Designing an antibody Fv against a UPF0033 domain-containing protein

The target is a UPF0033 domain-containing protein from Alphaproteobacteria.

Target sequence: MTESPDLRLDLRGLRCPLPVLRLEATLRAAAPGTRIELSTDDPLAKIDIPHAARQGGHECRCLIDGEVCVFEVTKAEGAP

Starting Fv, numbered sequentially along each chain: VH: QITLKESGPTLVKPTQTLTLTCTFSGFSLTTRGIGVSWIRQPPGKALEWLASIFYSDNKLYNPSLKSRLTVTKDTSKNQVVLTMTNMDPVDTATYYCARLDGFLFDYWGQGTLVTVSS VL: DIQMTQSPSSLSTSVGDRVTITCRASQDIVIFLAWYQQKPGKAPKLLIYDATNLQSGVASRFSGSGSGTDFTFTISSLQPEDVATYFCQQDIKLPWTFGQGTKLEIK

This is the structural model for those sequences.
Amino acid sequence: MTESPDLRLDLRGLRCPLPVLRLEATLRAAAPGTRIELSTDDPLAKIDIPHAARQGGHECRCLIDGEVCVFEVTKAEGAP
Amino acid sequence: QITLKESGPTLVKPTQTLTLTCTFSGFSLTTRGIGVSWIRQPPGKALEWLASIFYSDNKLYNPSLKSRLTVTKDTSKNQVVLTMTNMDPVDTATYYCARLDGFLFDYWGQGTLVTVSS
Amino acid sequence: DIQMTQSPSSLSTSVGDRVTITCRASQDIVIFLAWYQQKPGKAPKLLIYDATNLQSGVASRFSGSGSGTDFTFTISSLQPEDVATYFCQQDIKLPWTFGQGTKLEIK
């Protein structure tokens, strides 16, 4: 059983580039170790979200992979 | 310094197509995270978001108006063009273009009043 | 669509007074709310983003607070140049939607 996230973002209805831009802005404002659960129904998000998280050095895992995808992104310790 | 300016007709007859051009300077629509949006304000009413176009050429439209709207860009001319079909008197409004920096409408044009009347 | 409802619709007060304007969202928008100032015949100006962050170049007398559905915009000490219409906007859900505005005047 996973712990509850520190922040839930419902990004359904947003389309590229907005889901990634929102994730990146949220990560910049978050303290290291913050757990963000985000949901998206953008078909491109399955690729874009993990890619953006990895580029920033953050952990990302897919919790649900369907018409609506749910990701958990954890801000890396020491990331700005 | 960043500026945006709307241009196009100020009077349109019902059923005609409105074409507005946003000409901007001081930034490039090729920069990651940057977009340009169209927002209108009917007299005495709230602002209404219409459409956005991003550095990536992705386009977003207000769902209630999507069938009537087209937004395009010419990055070499620093221009964004909005087309709105089948104009009606209820579409009378001041039309603004604004820069999107991520999710922020941080710079706006002065707007242009478009009147739809017989 | 997320409706943004401002209160009051207009306000008349004195220079030096504290001004408070509220904005309520019809759904949870977390912190994703902006405040704008629009003077008559002028372009809107972004003042505050993400509920509390002052945009660069904006006077420190302006502030914002709130999260979820209830948000507040404050001018700590009203100045003559602050006569304008103020409006909120949510940016988490499409279509992005704006409050109807609050017209601020000086007595």
């Amino acid at each position: 059983m996973t712990e509850s996230p520190d922040l839930r973002l419902d990004l359904r209805g947003l389309r590229c580039p907005l889901p990634v831009l929102r994730l990146e802005a949220t990560l910049r404002a978050a303290a290291p170790g913050t757990r963000i659960e985000l949901s998206t129904d953008d078909p491109l998000a399955k690729i874009d979200i993990p890619h953006a998280a990895r580029q920033g050095g953050h952990e990302c895992r897919c919790l649900i992979d369907g018409e609506v995808c749910v990701f958990e992104v954890t801000k890396a310790e020491g990331a700005p | 310094q960043i500026t945006l300016k709307e241009s196009g007709p100020t009077l349109v007859k019902p059923t005609q197509t409105l074409t507005l051009t946003c000409t901007f300077s001081g930034f490039s629509l090729t920069t990651r995270g940057i977009g340009v949006s169209w927002i209108r304000q009917p007299p005495g009413k709230a602002l209404e978001w219409l459409a956005s176009i991003f550095y990536s050429d992705n386009k977003l439209y207000n769902p209630s108006l999507k069938s009537r709207l087209t937004v395009t860009k010419d990055t070499s001319k620093n221009q964004v063009v909005l087309t709105m079909t089948n104009m009606d008197p209820v579409d009378t409004a001041t039309y603004y273009c604004a820069r999107l920096d991520g999710f922020l409408f941080d710079y706006w044009g002065q707007g242009t009043l478009v009147t739809v009347s017989s | 669509d997320i409706q943004m409802t401002q209160s009051p619709s207009s306000l008349s007060t004195s220079v030096g007074d504290r001004v408070t304007i509220t904005c309520r969202a019809s759904q949870d928008i977390v912190i994703f709310l902006a405040w704008y100032q629009q003077k008559p015949g002028k372009a809107p100006k972004l003042l505050i983003y993400d509920a509390t962050n002052l945009q660069s170049g904006v006077a420190s007398r302006f502030s914002g607070s709130g999260s979820g559905t209830d948000f507040t915009f404050t001018i700590s000490s009203l100045q003559p140049e602050d006569v304008a219409t103020y409006f909120c906007q949510q940016d988490i859900k499409l279509p992005w939607t704006f409050g109807q505005g609050t017209k601020l005047e000086i007595k």

All structures and binding outcomes here are computed predictions, and none has been checked by experiment.

Q: What happens to predicted binding if we change Y to A at position 55 of VH?

A: It gets weaker, so the starting design stays. VH Y55, in CDR-H2, rests against target P17, and with alanine the complex cannot be modelled reliably. Aromatic rings stack well on proline, and a methyl group probably cannot replace that surface.

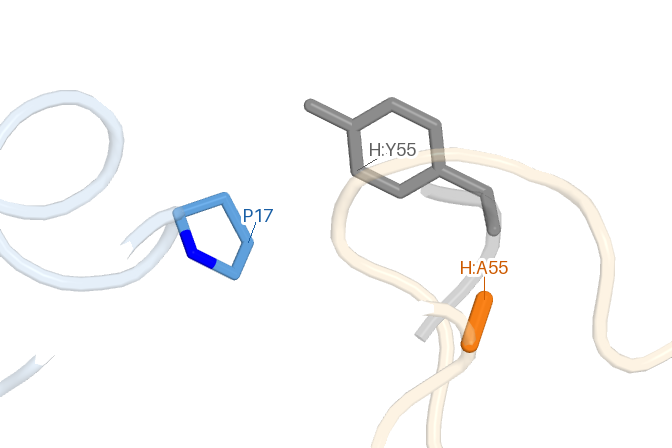
Y to A at VH position 55 beside target P17, with the old side chain gray, the new one orange and the target's residues blue. The close-ups each come from a single predicted structure, whose polar contacts are dashed; the text follows the consensus of the predictions, so the two can differ.

Q: With D to E at position 91 of VL, is the Fv predicted to bind less well than the starting design?

A: No, about as well, and aspartate stays. Either residue at this CDR-L3 position forms a salt bridge and a backbone hydrogen bond with target R22, so the site seems to tolerate the longer acid.

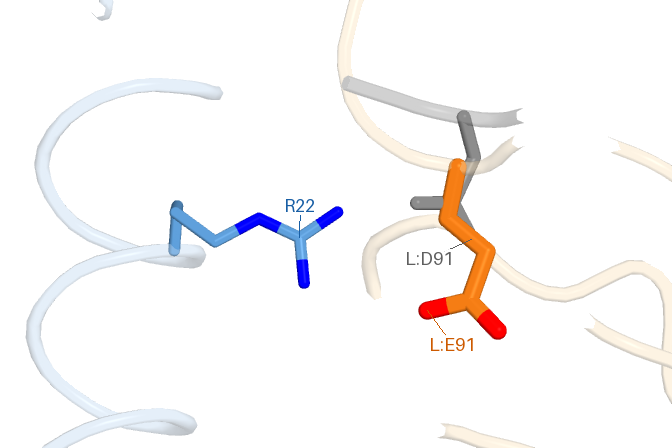
D to E at VL position 91, with target R22.

Q: What is expected of binding in the variant with I to D at position 92 of VL?

A: It likely goes up sharply, and this becomes the best design so far. Isoleucine only grazes target D10, L14 and R22, whereas aspartate forms a salt bridge with R22, which plausibly drives the gain.

Nearby contacts change too. VH F103 reaches target L14, and VL L94 gains contact with target R15 and a backbone hydrogen bond with G13. VL F32 leaves target L9, and VL K93 loses its hydrogen bond to the backbone of target D10.

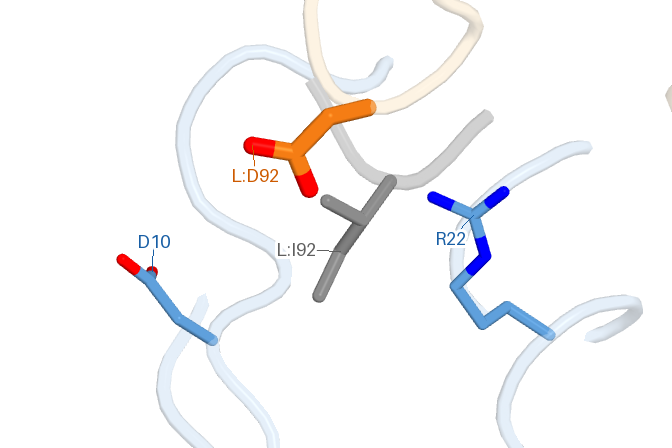
I to D at VL position 92, with target D10 and R22.

Q: How does predicted binding respond if we change L to H at position 94 of VL?

A: It gets much weaker. Leucine lies against target L14, R15 and L18 while its backbone bonds to that of G13. The histidine variant has no dependable placement, perhaps because a polar ring suits this largely hydrophobic patch poorly.

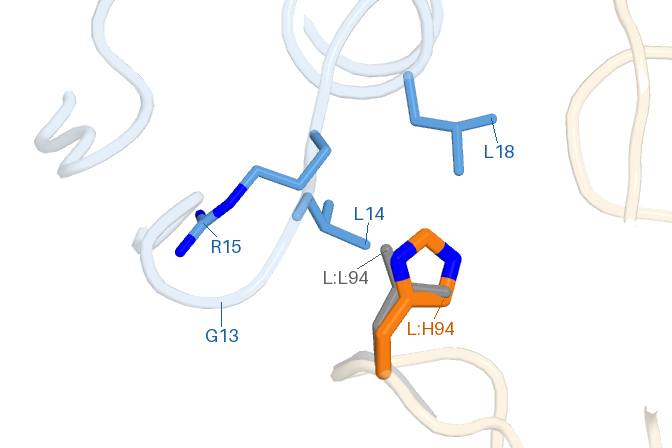
L to H at VL position 94, with target G13, L14, R15 and L18.

Q: With G to L at position 33 of VH, is the Fv predicted to bind less well than the best design so far?

A: Yes, far less well. This CDR-H1 glycine just brushes target L21, and with leucine the binding arrangement becomes uncertain. The side chain may lack room, or the loop may need glycine's flexibility.

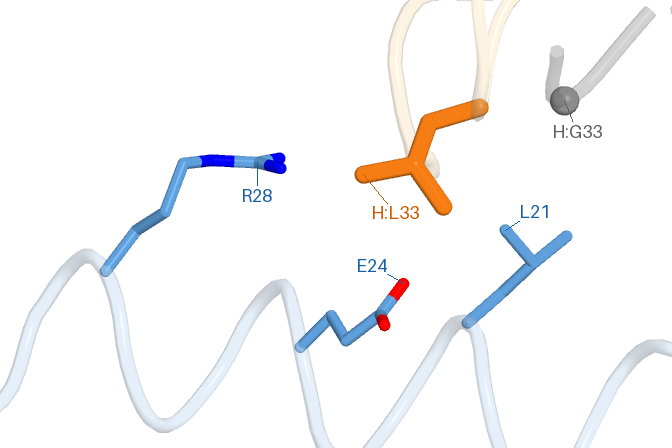
G to L at VH position 33, with target L21, E24 and R28.

Q: What happens to modelled binding in the variant with K to Q at position 93 of VL?

A: It likely drops steeply. Lysine forms a salt bridge with target D10, hydrogen bonds to the R12 backbone and touches G13. Neutral glutamine cannot form that bridge, which may contribute, though the variant yields no reliable structure to inspect.

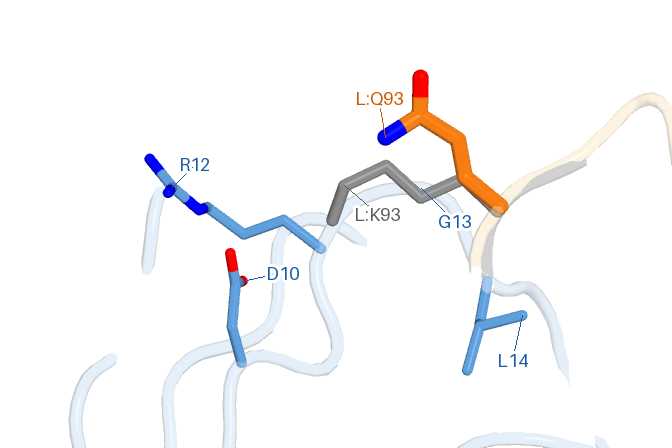
K to Q at VL position 93, laid onto the earlier design's pose, with target D10, R12, G13 and L14.

Q: What happens to predicted binding if we go with D to Y at position 92 of VL?

A: It weakens, so aspartate stays. Tyrosine trades the salt bridge with target R22 for a hydrogen bond to the backbone of target D10, and the neighbouring contact changes that came with aspartate are reversed. Negative charge appears more useful here than bulk.

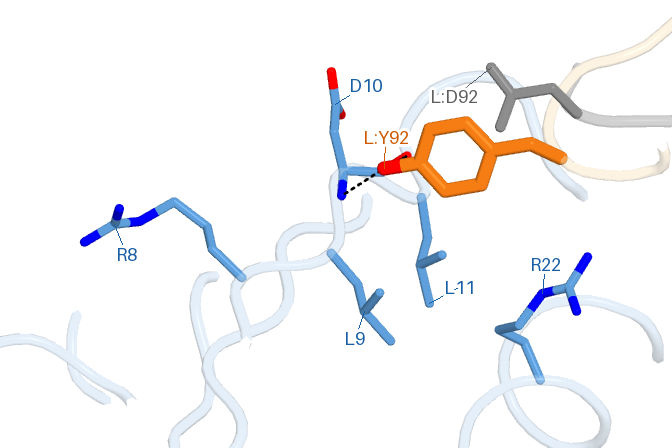
D to Y at VL position 92, with target residues including D10 and R22.

Q: Does N to G at position 58 of VH give weaker predicted binding than the best design so far?

A: Yes, it does. Asparagine sits against target C16 and P17, while glycine keeps no steady contact. A new contact between VL K93 and target R12 apparently fails to compensate.

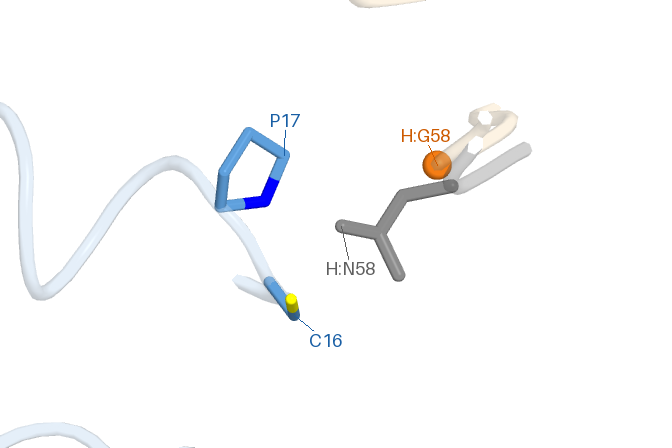
N to G at VH position 58, with target C16 and P17.

Q: What is expected of binding in the variant with L to W at position 94 of VL?

A: It likely falls a long way. Leucine's fit against target L14, R15 and L18 gives way to a complex that cannot be modelled with confidence. Since histidine also fares badly, size and shape probably matter here alongside hydrophobicity.

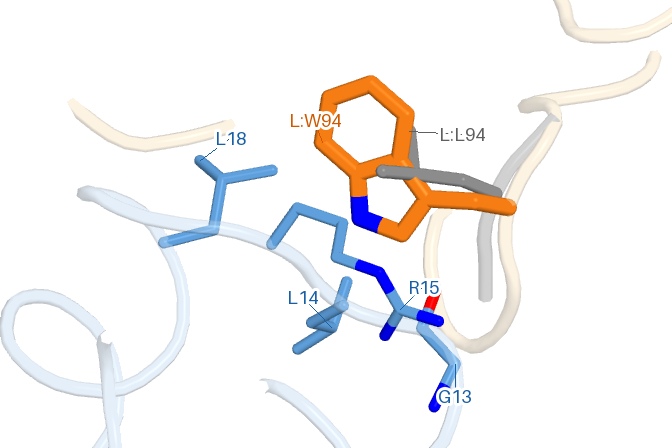
L to W at VL position 94, laid onto the earlier design's pose, with target G13, L14, R15 and L18.

Q: How does computed binding respond if we change F to V at position 32 of VL?

A: It gets weaker. The CDR-L1 phenylalanine lies against target R22, which valine scarcely reaches, suggesting that the ring helps seat the Fv. The binder shifts: VH F54 and N58 lose their packing against target P17, while other contacts appear, including VH S56 with target P17 and VH R32 with target L21.

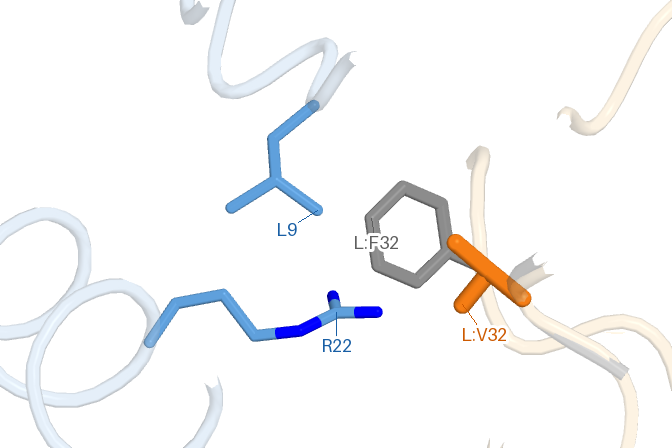
F to V at VL position 32, with the old binder laid onto the new pose beside target L9 and R22.

Q: With Y to V at position 55 of VH, is the Fv expected to bind less well than the best design so far?

A: Yes, much less well. Valine loses tyrosine's contact with target P17 and the Fv moves, parting VH F54 from target L18 and VL L94 from target L14. As with alanine, a small side chain seems unable to stand in for the ring.

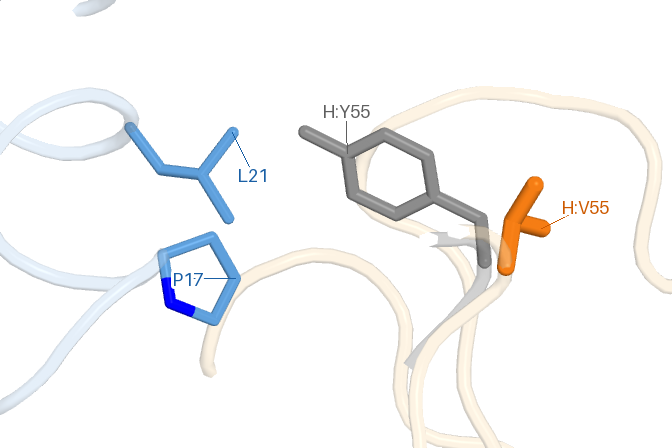
Y to V at VH position 55, with target P17 and L21.

Q: What happens to modelled binding in the variant with Y to W at position 55 of VH?

A: It likely goes up, and the change joins VL D92 in the best design so far. Tryptophan keeps the contact with target P17 and also reaches L21. Its larger ring system probably buries more hydrophobic surface.

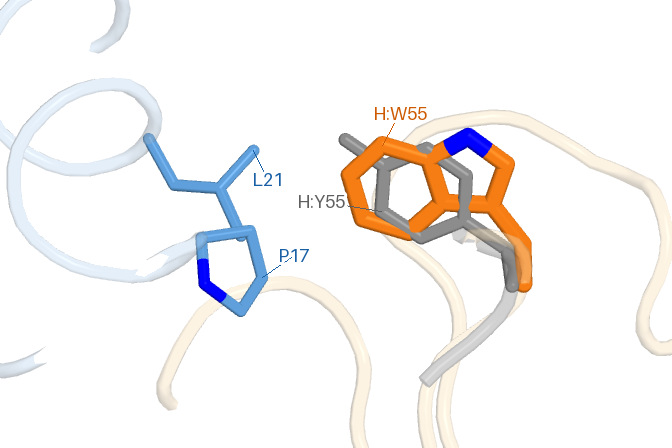
Y to W at VH position 55, with target P17 and L21.

Q: What happens to predicted binding if we go with F to Y at position 32 of VL?

A: It improves, and this change is also carried forward. Both rings rest against target R22, as aromatic groups often do with arginine. The added hydroxyl shows no new interaction, so the contacts do not explain the gain.

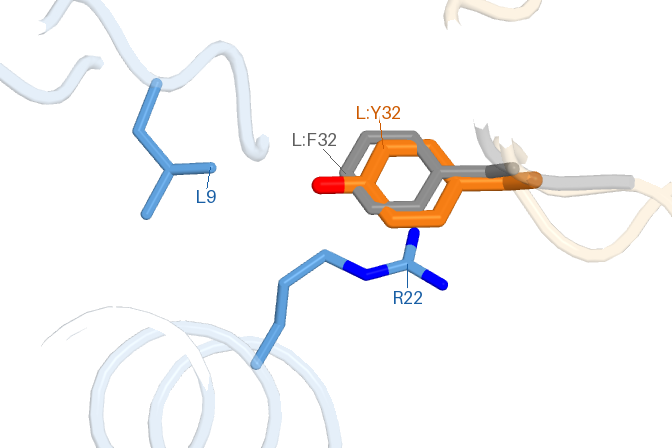
F to Y at VL position 32, with target L9 and R22.

Q: Does F to V at position 103 of VH give weaker predicted binding than the best design so far?

A: Yes, so phenylalanine stays. From CDR-H3, its ring spans target L14, L18, L21 and R22, whereas valine only skims L18 and R22. The smaller side chain probably leaves this space underfilled.

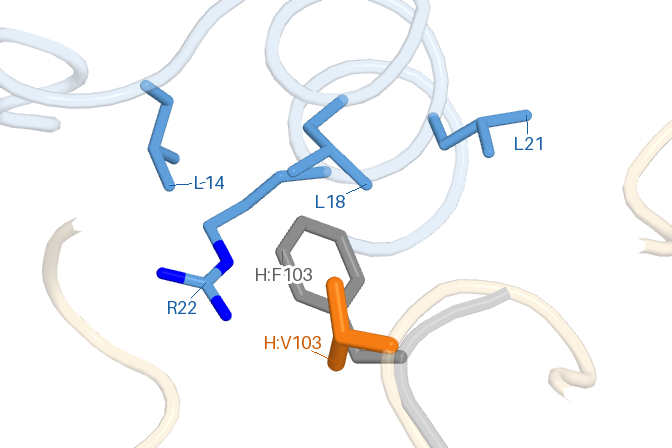
F to V at VH position 103, with target L14, L18, L21 and R22.

Q: What is expected of binding in the variant with K to P at position 93 of VL?

A: It likely goes down, so lysine stays. Proline still touches target G13 but loses the salt bridge with D10 and the hydrogen bond to the R12 backbone. Together with the glutamine trial, this suggests that the positive charge matters.

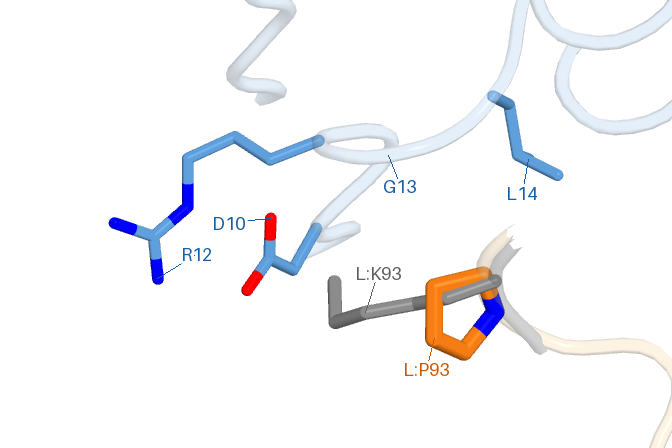
K to P at VL position 93, with target D10, R12, G13 and L14.

The best design overall combines I to D at position 92 of VL, Y to W at position 55 of VH and F to Y at position 32 of VL. It is predicted to bind far better than the start, and its interface is modelled with confidence.

Final sequence: VH: QITLKESGPTLVKPTQTLTLTCTFSGFSLTTRGIGVSWIRQPPGKALEWLASIFWSDNKLYNPSLKSRLTVTKDTSKNQVVLTMTNMDPVDTATYYCARLDGFLFDYWGQGTLVTVSS VL: DIQMTQSPSSLSTSVGDRVTITCRASQDIVIYLAWYQQKPGKAPKLLIYDATNLQSGVASRFSGSGSGTDFTFTISSLQPEDVATYFCQQDDKLPWTFGQGTKLEIK

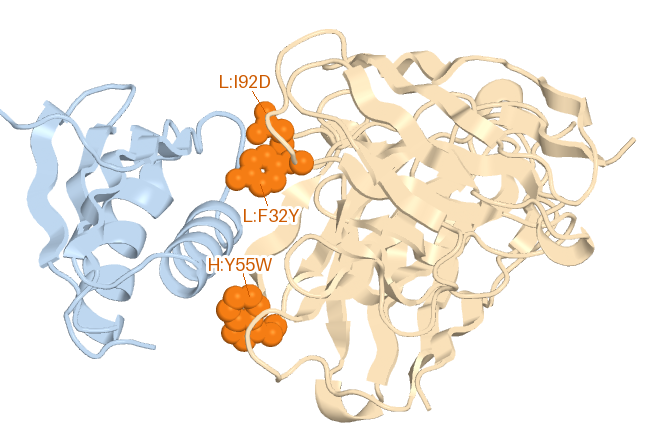
The whole final complex, with the target pale blue, the binder pale orange and the side chains that differ from the start as orange spheres.

The predictions favor a binder that surrounds target R22 with acids and aromatic rings: aspartate at VL 92, aspartate or glutamate at VL 91, tyrosine at VL 32 and phenylalanine at VH 103. Positive side chains meet the target's acids, with VL K93 pairing with target D10 and VH R32, which no trial varies, with target E24.

Across the hydrophobic surface of target L14, P17, L18 and L21, they favor tryptophan at VH 55 and leucine at VL 94 alongside VH F103, with asparagine at VH 58 covering target C16 and P17. VH F54, VH L60 and VL W96 also touch target L18, though their importance is untested.

The predictions argue against shrinking the rings at VH 55, VH 103 or VL 32, removing the side chain at VH 58, and giving up the charge at VL 92 or 93. Extra bulk is not always welcome either: leucine at VH 33 and histidine or tryptophan at VL 94 are all predicted to weaken binding greatly.